# Fitting a nanobody to excinuclease ABC subunit C

A surface that mixes hydrophobic side chains, exposed backbone and charges poses a chemical problem: a binder must cover the nonpolar parts while compensating any polar group it takes away from water. The site here, on excinuclease ABC subunit C from Bacteroidota, spreads such a mixture across strands, helices and loops.

Target sequence, possibly a single domain: MPFYVYILRSPSLDRYYIGHTGDDLSQRLRKHNSNHKGFTGKVDDWTIVYTKMYPTKTAAYQAERQIKAWKSRKMIEQLIAGNKEI

Starting nanobody: EVQLVESGGGLVQPGGSLTLSCAASGFTGVSYQDAWYRQAPGKKRELVAGILGNGITYYDDSVKGRFTISRDNAKNSVYLQMNSLRAEDTAVYYCARPTRSPRNPGELVWGQGTLVTVSS

Folding the sequences together gives this model.
């Protein structure tokens, strides 16, 4: 069962969201766009702009924490563009 | 400038098949993420299938076993093979790919869409 770290983009909010999941990516995206609770539920224009597969939940979670620890929009954008790796 | 162009949509009977194509131009590099989305009248655009740079694929539950996404890097094209089509598959289908532009690296490039109608 594959796990993923993923990054979503909302043009209306001009924001990124970083998460991980062992669920189907399409179901996860649907939840973000239809759930009005939590950070991503405020708008419905989220799209996936980055994914990376991991064999375990722990590895995917650690990747999520690594990206969040940058606290840097520029570094997130470099990752998405393929100019940075994790 | 980057561009995506979809083709292959049309009218098909239930149970039929179609192959959608997405021709990409202007992008640099290899090994990127591509996806197909669809939007039915009055509905939100939703993910149908995706393919990662390493070739791993993922699908919405409603199309698993019926649709197959693939990519031909030599032709810089992405395909969606749709089999066993149902009326609920009727939608405009879009392909999407991140720009990877330094100015807007997280934004998706979208094609203009191709209409698939499944009807008797």
């Amino acid at each position: 069962m594959p796990f993923y770290v993923y990054i979503l983009r909302s043009p209306s909010l001009d924001r990124y969201y970083i998460g991980h999941t062992g669920d189907d990516l399409s179901q996860r995206l649907r939840k973000h766009n239809s759930n009005h609770k939590g950070f991503t539920g405020k708008v419905d224009d989220w799209t996936i702009v980055y994914t990376k597969m991991y064999p375990t939940k722990t590895a995917a979670y650690q990747a999520e924490r690594q990206i969040k620890a940058w606290k840097s929009r520029k570094m997130i954008e470099q990752l998405i563009a393929g100019n940075k790796e994790i | 400038e980057v561009q995506l162009v979809e083709s292959g949509g049309g009218l098909v009977q239930p149970g039929g098949s179609l192959t959608l194509s997405c021709a990409a131009s202007g992008f640099t590099g290899v090994s990127y993420q591509d996806a197909w989305y669809r939007q039915a009248p009055g509905k939100k655009r939703e993910l149908v299938a995706g393919i990662l740079g390493n070739g791993i694929t993922y699908y919405d539950d409603s199309v698993k076993g019926r649709f197959t996404i693939s990519r031909d890097n030599a032709k810089n094209s992405v395909y969606l093979q749709m089999n066993s089509l149902r009326a609920e598959d009727t939608a405009v289908y879009y392909c999407a790919r991140p720009t990877r532009s330094p100015r807007n690296p997280g934004e998706l490039v979208w094609g203009q869409g191709t209409l698939v109608t499944v009807s008797s």

All structures are computed, and calculation rather than measurement decides whether a mutation strengthens binding, weakens it or leaves it alone. Each step mutates the parent sequence, meaning the best design so far. Numbering is sequential along each chain and follows no antibody scheme. Target residues are marked "target"; all others belong to the nanobody.

## The CDR loops and their target neighbors

Step 1. What does T99S do in CDR3, where T99 has no lasting contact with the target?

Result: The calculation strongly favors it, and S99 enters the parent sequence. Serine only grazes target A81, but framework Y37 gains a hydrogen bond to the backbone of target I48 and L47 meets target L25, while K64 loses its salt bridge to target D24. Removing a methyl group may let the loop settle differently, an indirect effect.

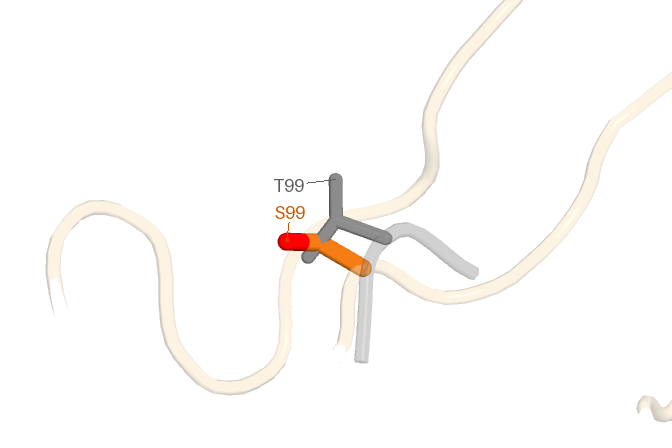
T99S, with no target residue near enough to draw; close-ups show the old side chain in gray, the new one in orange and target residues in blue. Dashes in these pictures mark polar contacts in a single prediction; the description keeps to bonds found in a majority of the models.

Step 2. Y58 in CDR2 rests against target L25. What happens when Y58F removes its hydroxyl?

Result: This mutation is strongly disfavored. F58 contacts target L25 and I48, but the Y37 hydrogen bond and the salt bridge from E46 to target R30 disappear. The cost in this parent sequence probably lies in those framework losses.

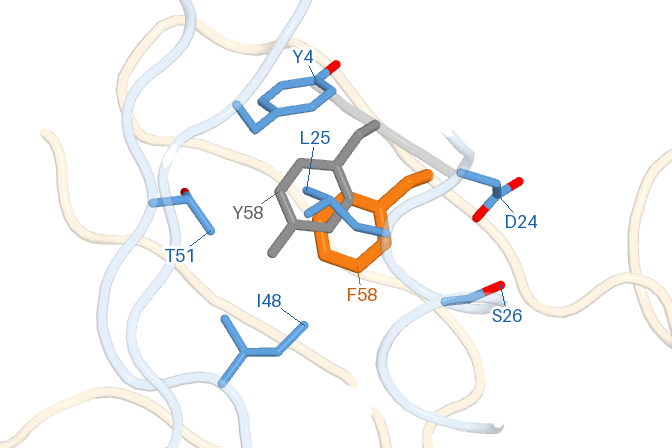
Y58F among target Y4, L25, I48 and T51.

Step 3. P105 in CDR3 lies against target E77 and makes a backbone hydrogen bond with target Y16. How does P105Y fare?

Result: It is heavily disfavored. No reliable binding arrangement emerges, perhaps because the bulky ring fits poorly beside the target helix.

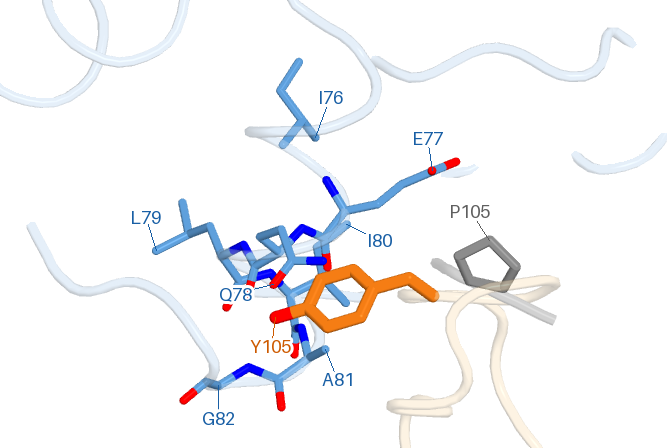
P105Y laid onto the parent pose, near target E77, I80 and A81.

Step 4. Q33 in CDR1 touches target Y50 and hydrogen-bonds to the backbone of target T51. What follows from Q33D?

Result: The calculation strongly disfavors it. D33 hydrogen-bonds to target T51, but the nanobody shifts, losing the Y37 hydrogen bond and E46 salt bridge. A short, charged side chain may be ill suited to this largely nonpolar strand.

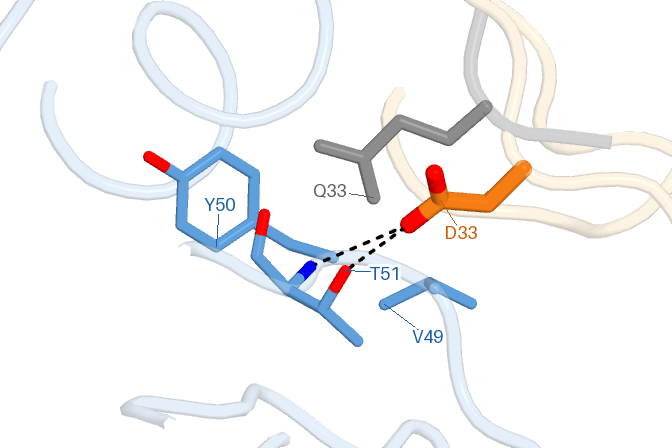
Q33D beside target V49, Y50 and T51.

Step 5. What if Q33L puts a hydrocarbon in place of that same amide beside target Y50 and T51?

Result: Leucine is also strongly disfavored. It settles on target I48 and V49, while L47 leaves target L25 and D61 leaves target D24. In this parent sequence, the new packing apparently cannot repay those losses and the missing hydrogen bond.

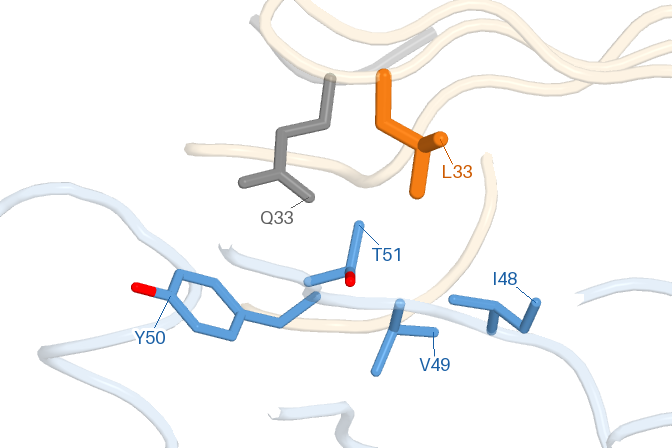
Q33L beside target I48, V49, Y50 and T51.

Step 6. R100 in CDR3 leans on target A81 and hydrogen-bonds to its backbone. What is the effect of R100M?

Result: The mutation is disfavored by a wide margin, and the nanobody cannot be placed with confidence. Methionine's side chain cannot donate a hydrogen bond, which may be the reason.

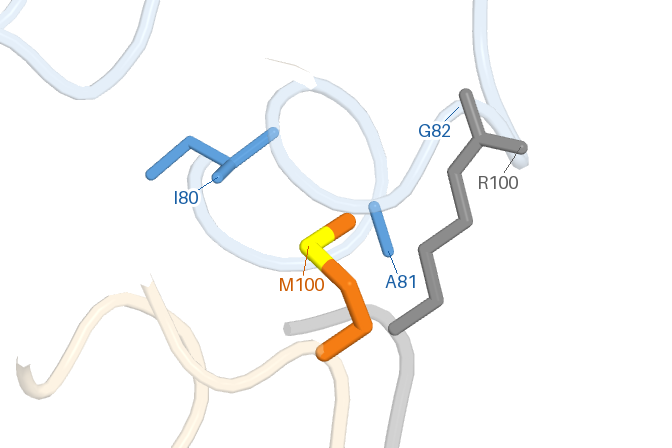
R100M near target I80, A81 and G82.

## The strand face and its borders

Step 7. Q33 contacts target Y50 and T51, whereas G53 in CDR2 has no consistent partner. How do Q33L and G53R behave together?

Result: The pair is strongly disfavored. The nanobody moves, bringing L33 onto target T47 and R53 into a hydrogen bond with the backbone of target A81. Y37 loses its hold on the strand, a plausible cost. Q33L already does poorly alone, so the part played by G53R is unclear.

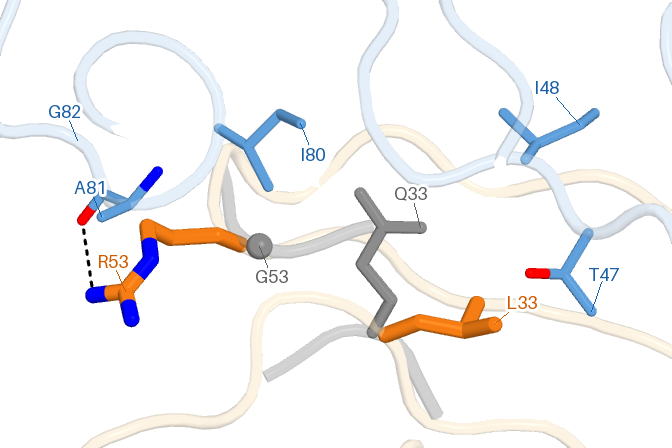
Q33L and G53R, with the old binder laid onto the new pose, near target T47, I48 and A81.

Step 8. L52 in CDR2 contacts target T51, R100 holds target A81, and P105 meets target Y16 and E77. What comes of L52S, R100W and P105Y?

Result: The calculation heavily disfavors the set and finds no dependable pose. P105Y could account for this by itself, so little is learned about the other two.

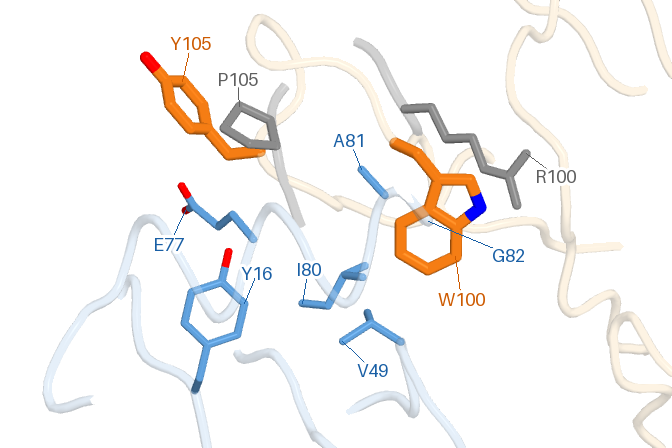
P105Y and R100W laid onto the parent pose, near target Y16, E77 and A81.

Step 9. Q33 meets target Y50 and T51, Y58 meets target L25, and Y59 in CDR2 brushes target D24. What do Q33N, Y58W and Y59F do?

Result: They are strongly disfavored. The modelled complex is too uncertain for contacts to explain why.

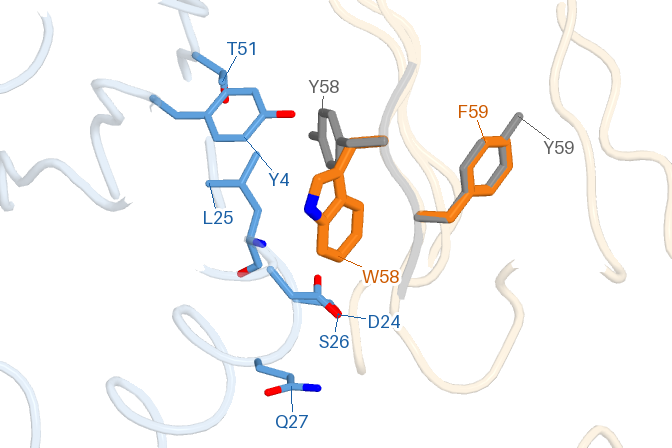
Y58W and Y59F laid onto the parent pose, near target D24, L25 and T51.

Step 10. L52 touches target T51, P105 touches target Y16 and E77, and L108 in CDR3 spans target T47 and V49. How do L52F, P105L and L108M fare?

Result: This combination is strongly disfavored. F52 adds target Y4 and L25 to its contacts and L105 adds target A81, but M108 loses target V49. Framework Y37 and K44 also lose hydrogen bonds to the target backbone. These losses seem to outweigh the extra packing.

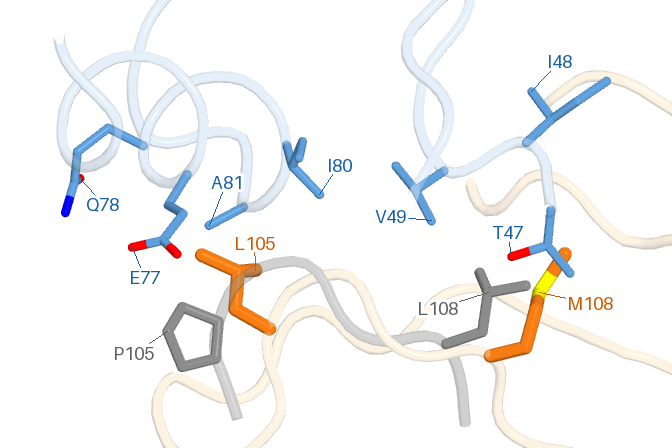
P105L and L108M with target T47, V49, E77 and A81.

Step 11. With L52 on target T51, Y59 grazing target D24 and P105 against target Y16 and E77, what follows from L52F, Y59I and P105A?

Result: The calculation disfavors them by a large margin. Without a trustworthy pose, the cause remains unresolved.

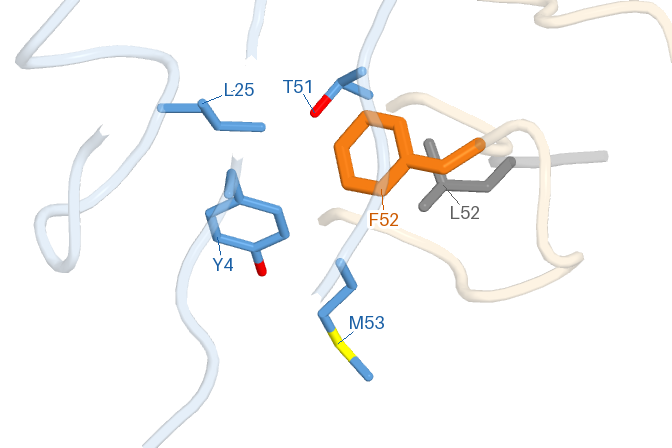
L52F among target Y4, L25, T51 and M53.

Step 12. Q33 engages target Y50 and T51, Y59 skims target D24, and P98 in CDR3 lightly touches target V49 and I80. What about Q33Y, Y59P and P98V?

Result: Together they are heavily disfavored, and no convincing complex forms in the model. Adding one proline and removing another may disturb the loops, though no mutation is isolated.

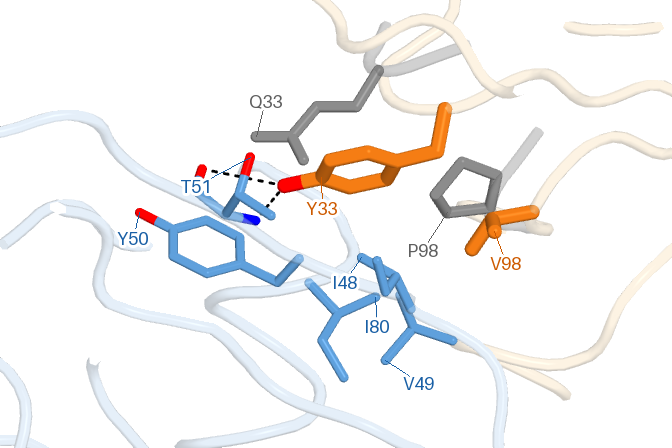
Q33Y and P98V near target V49, Y50, T51 and I80.

Step 13. L108 covers target T47 and V49. What does L108M do alone?

Result: It is strongly disfavored. M108 keeps target T47 but loses target V49, and the Y37 and K44 hydrogen bonds vanish as in step 10. Branched leucine probably fills this spot better than flexible methionine, and this mutation could suffice to explain that earlier outcome.

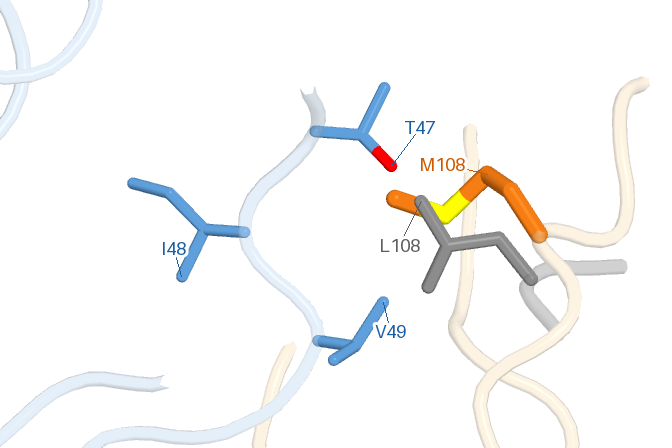
L108M beside target T47, I48 and V49.

## CDR2 and the surrounding contacts

Step 14. What happens when Y58R replaces the ring lying on target L25 with a charged chain?

Result: The calculation strongly disfavors arginine and yields no reliable pose. A positive charge is likely a poor partner for this hydrophobic patch.

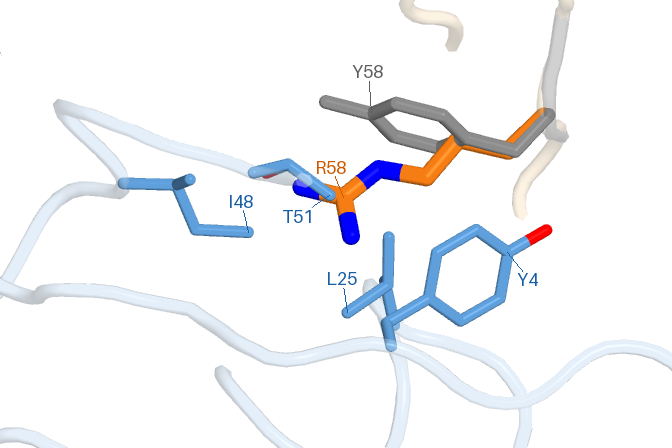
Y58R laid onto the parent pose, near target Y4, L25, I48 and T51.

Step 15. L52 sits on target T51 and Y58 on target L25, while G106 in CDR3 just reaches target R9, Y16, V49, E77 and I80. How do L52K, Y58R and G106A fare?

Result: The set is heavily disfavored, with the nanobody's placement uncertain. Y58R alone does the same, so the other mutations cannot be judged.

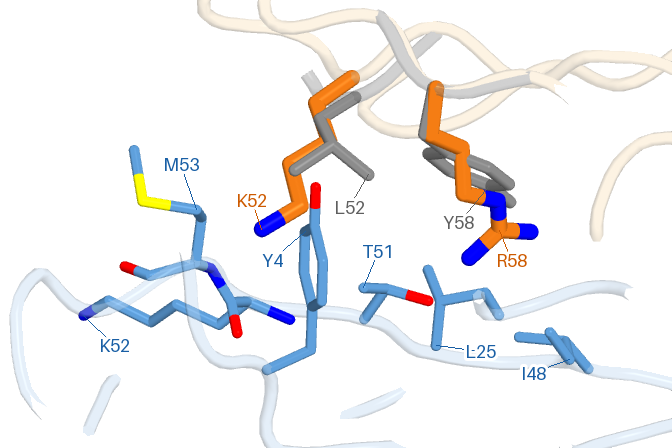
L52K and Y58R laid onto the parent pose, near target Y4, L25, T51 and M53.

Step 16. Neither Y32 in CDR1 nor G53 makes a stable target contact. What do Y32A and G53R do?

Result: The calculation favors the pair, and both join the parent sequence. A32 grazes target I80 and R53 forms a salt bridge with target E85. Elsewhere L47 gains target L29, while D61 and R100 lose some packing. The new charge pair may help, but its effect cannot be separated from removal of the tyrosine.

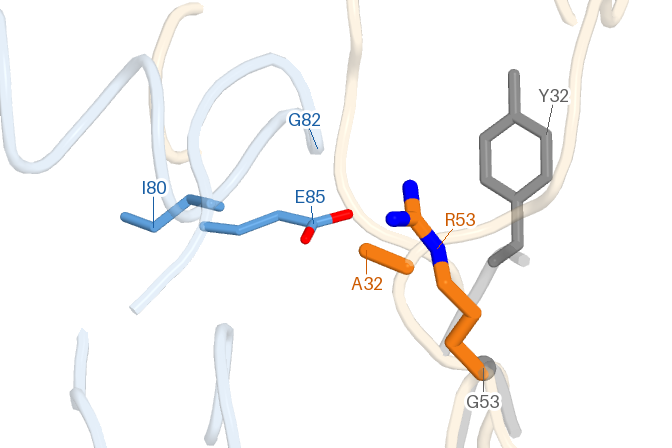
G53R and Y32A with target I80, G82 and E85.

Step 17. Q33 now only brushes target I48 through T51, Y58 rests on target L25, and P105 meets target Y16 and E77. What comes of Q33L, Y58F and P105L?

Result: The trio is favored and carried forward. L33 lies against target I48 and V49, F58 against target L25 and T51, and L105 against target E77, without the hydrogen bond to target Y16. Q33L and Y58F are each strongly disfavored alone in the earlier parent sequence, so context matters. With Q33 already loosely engaged, leucine may have less to lose, but no single mutation can take the credit.

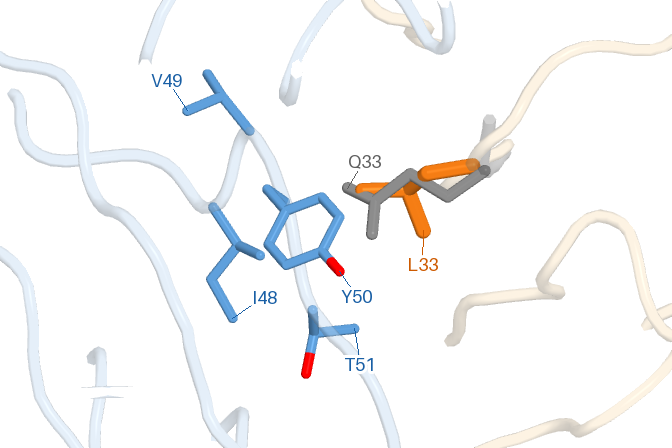
Q33L alongside target I48, V49, Y50 and T51.

## The whole interface

The best design carries Y32A, Q33L, G53R, Y58F, T99S and P105L. The calculation strongly favors it over the start and predicts its interface with confidence.

Its sequence: EVQLVESGGGLVQPGGSLTLSCAASGFTGVSALDAWYRQAPGKKRELVAGILRNGITFYDDSVKGRFTISRDNAKNSVYLQMNSLRAEDTAVYYCARPSRSPRNLGELVWGQGTLVTVSS

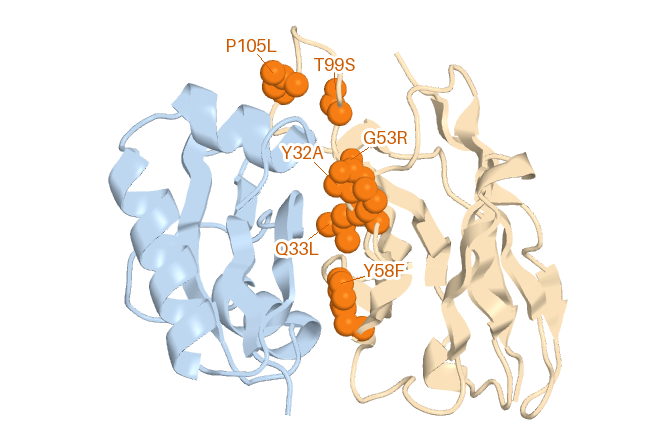
The final complex, with the target in pale blue, the binder in pale orange and side chains that differ from the start as orange spheres.

The predictions favor a binder that covers the target's strand face and nearby helix with well-fitted nonpolar side chains. L33 and L108 cover target T47, I48 and V49, helped by W110 on target T47. L52 and I56 meet target T51 and M53, and an aromatic ring at position 58 covers target L25. In CDR3, P98 rests on target I80, and proline or, in the right context, leucine at 105 suits target E77.

Around this core, they favor polar partners. Y37 and K44 hydrogen-bond to the backbone of target I48 and N33, E46 and D60 pair with target R30, and E107 pairs with target R9. Serine is preferred to threonine at 99 despite little direct contact.

In the backgrounds tried, the predictions argue against aspartate at 33, arginine at 58, methionine at 100 or 108, and tyrosine at 105. They also tend to disfavor local packing gained at the expense of framework contacts, so each mutation is best judged across the whole interface and in the sequence that will carry it.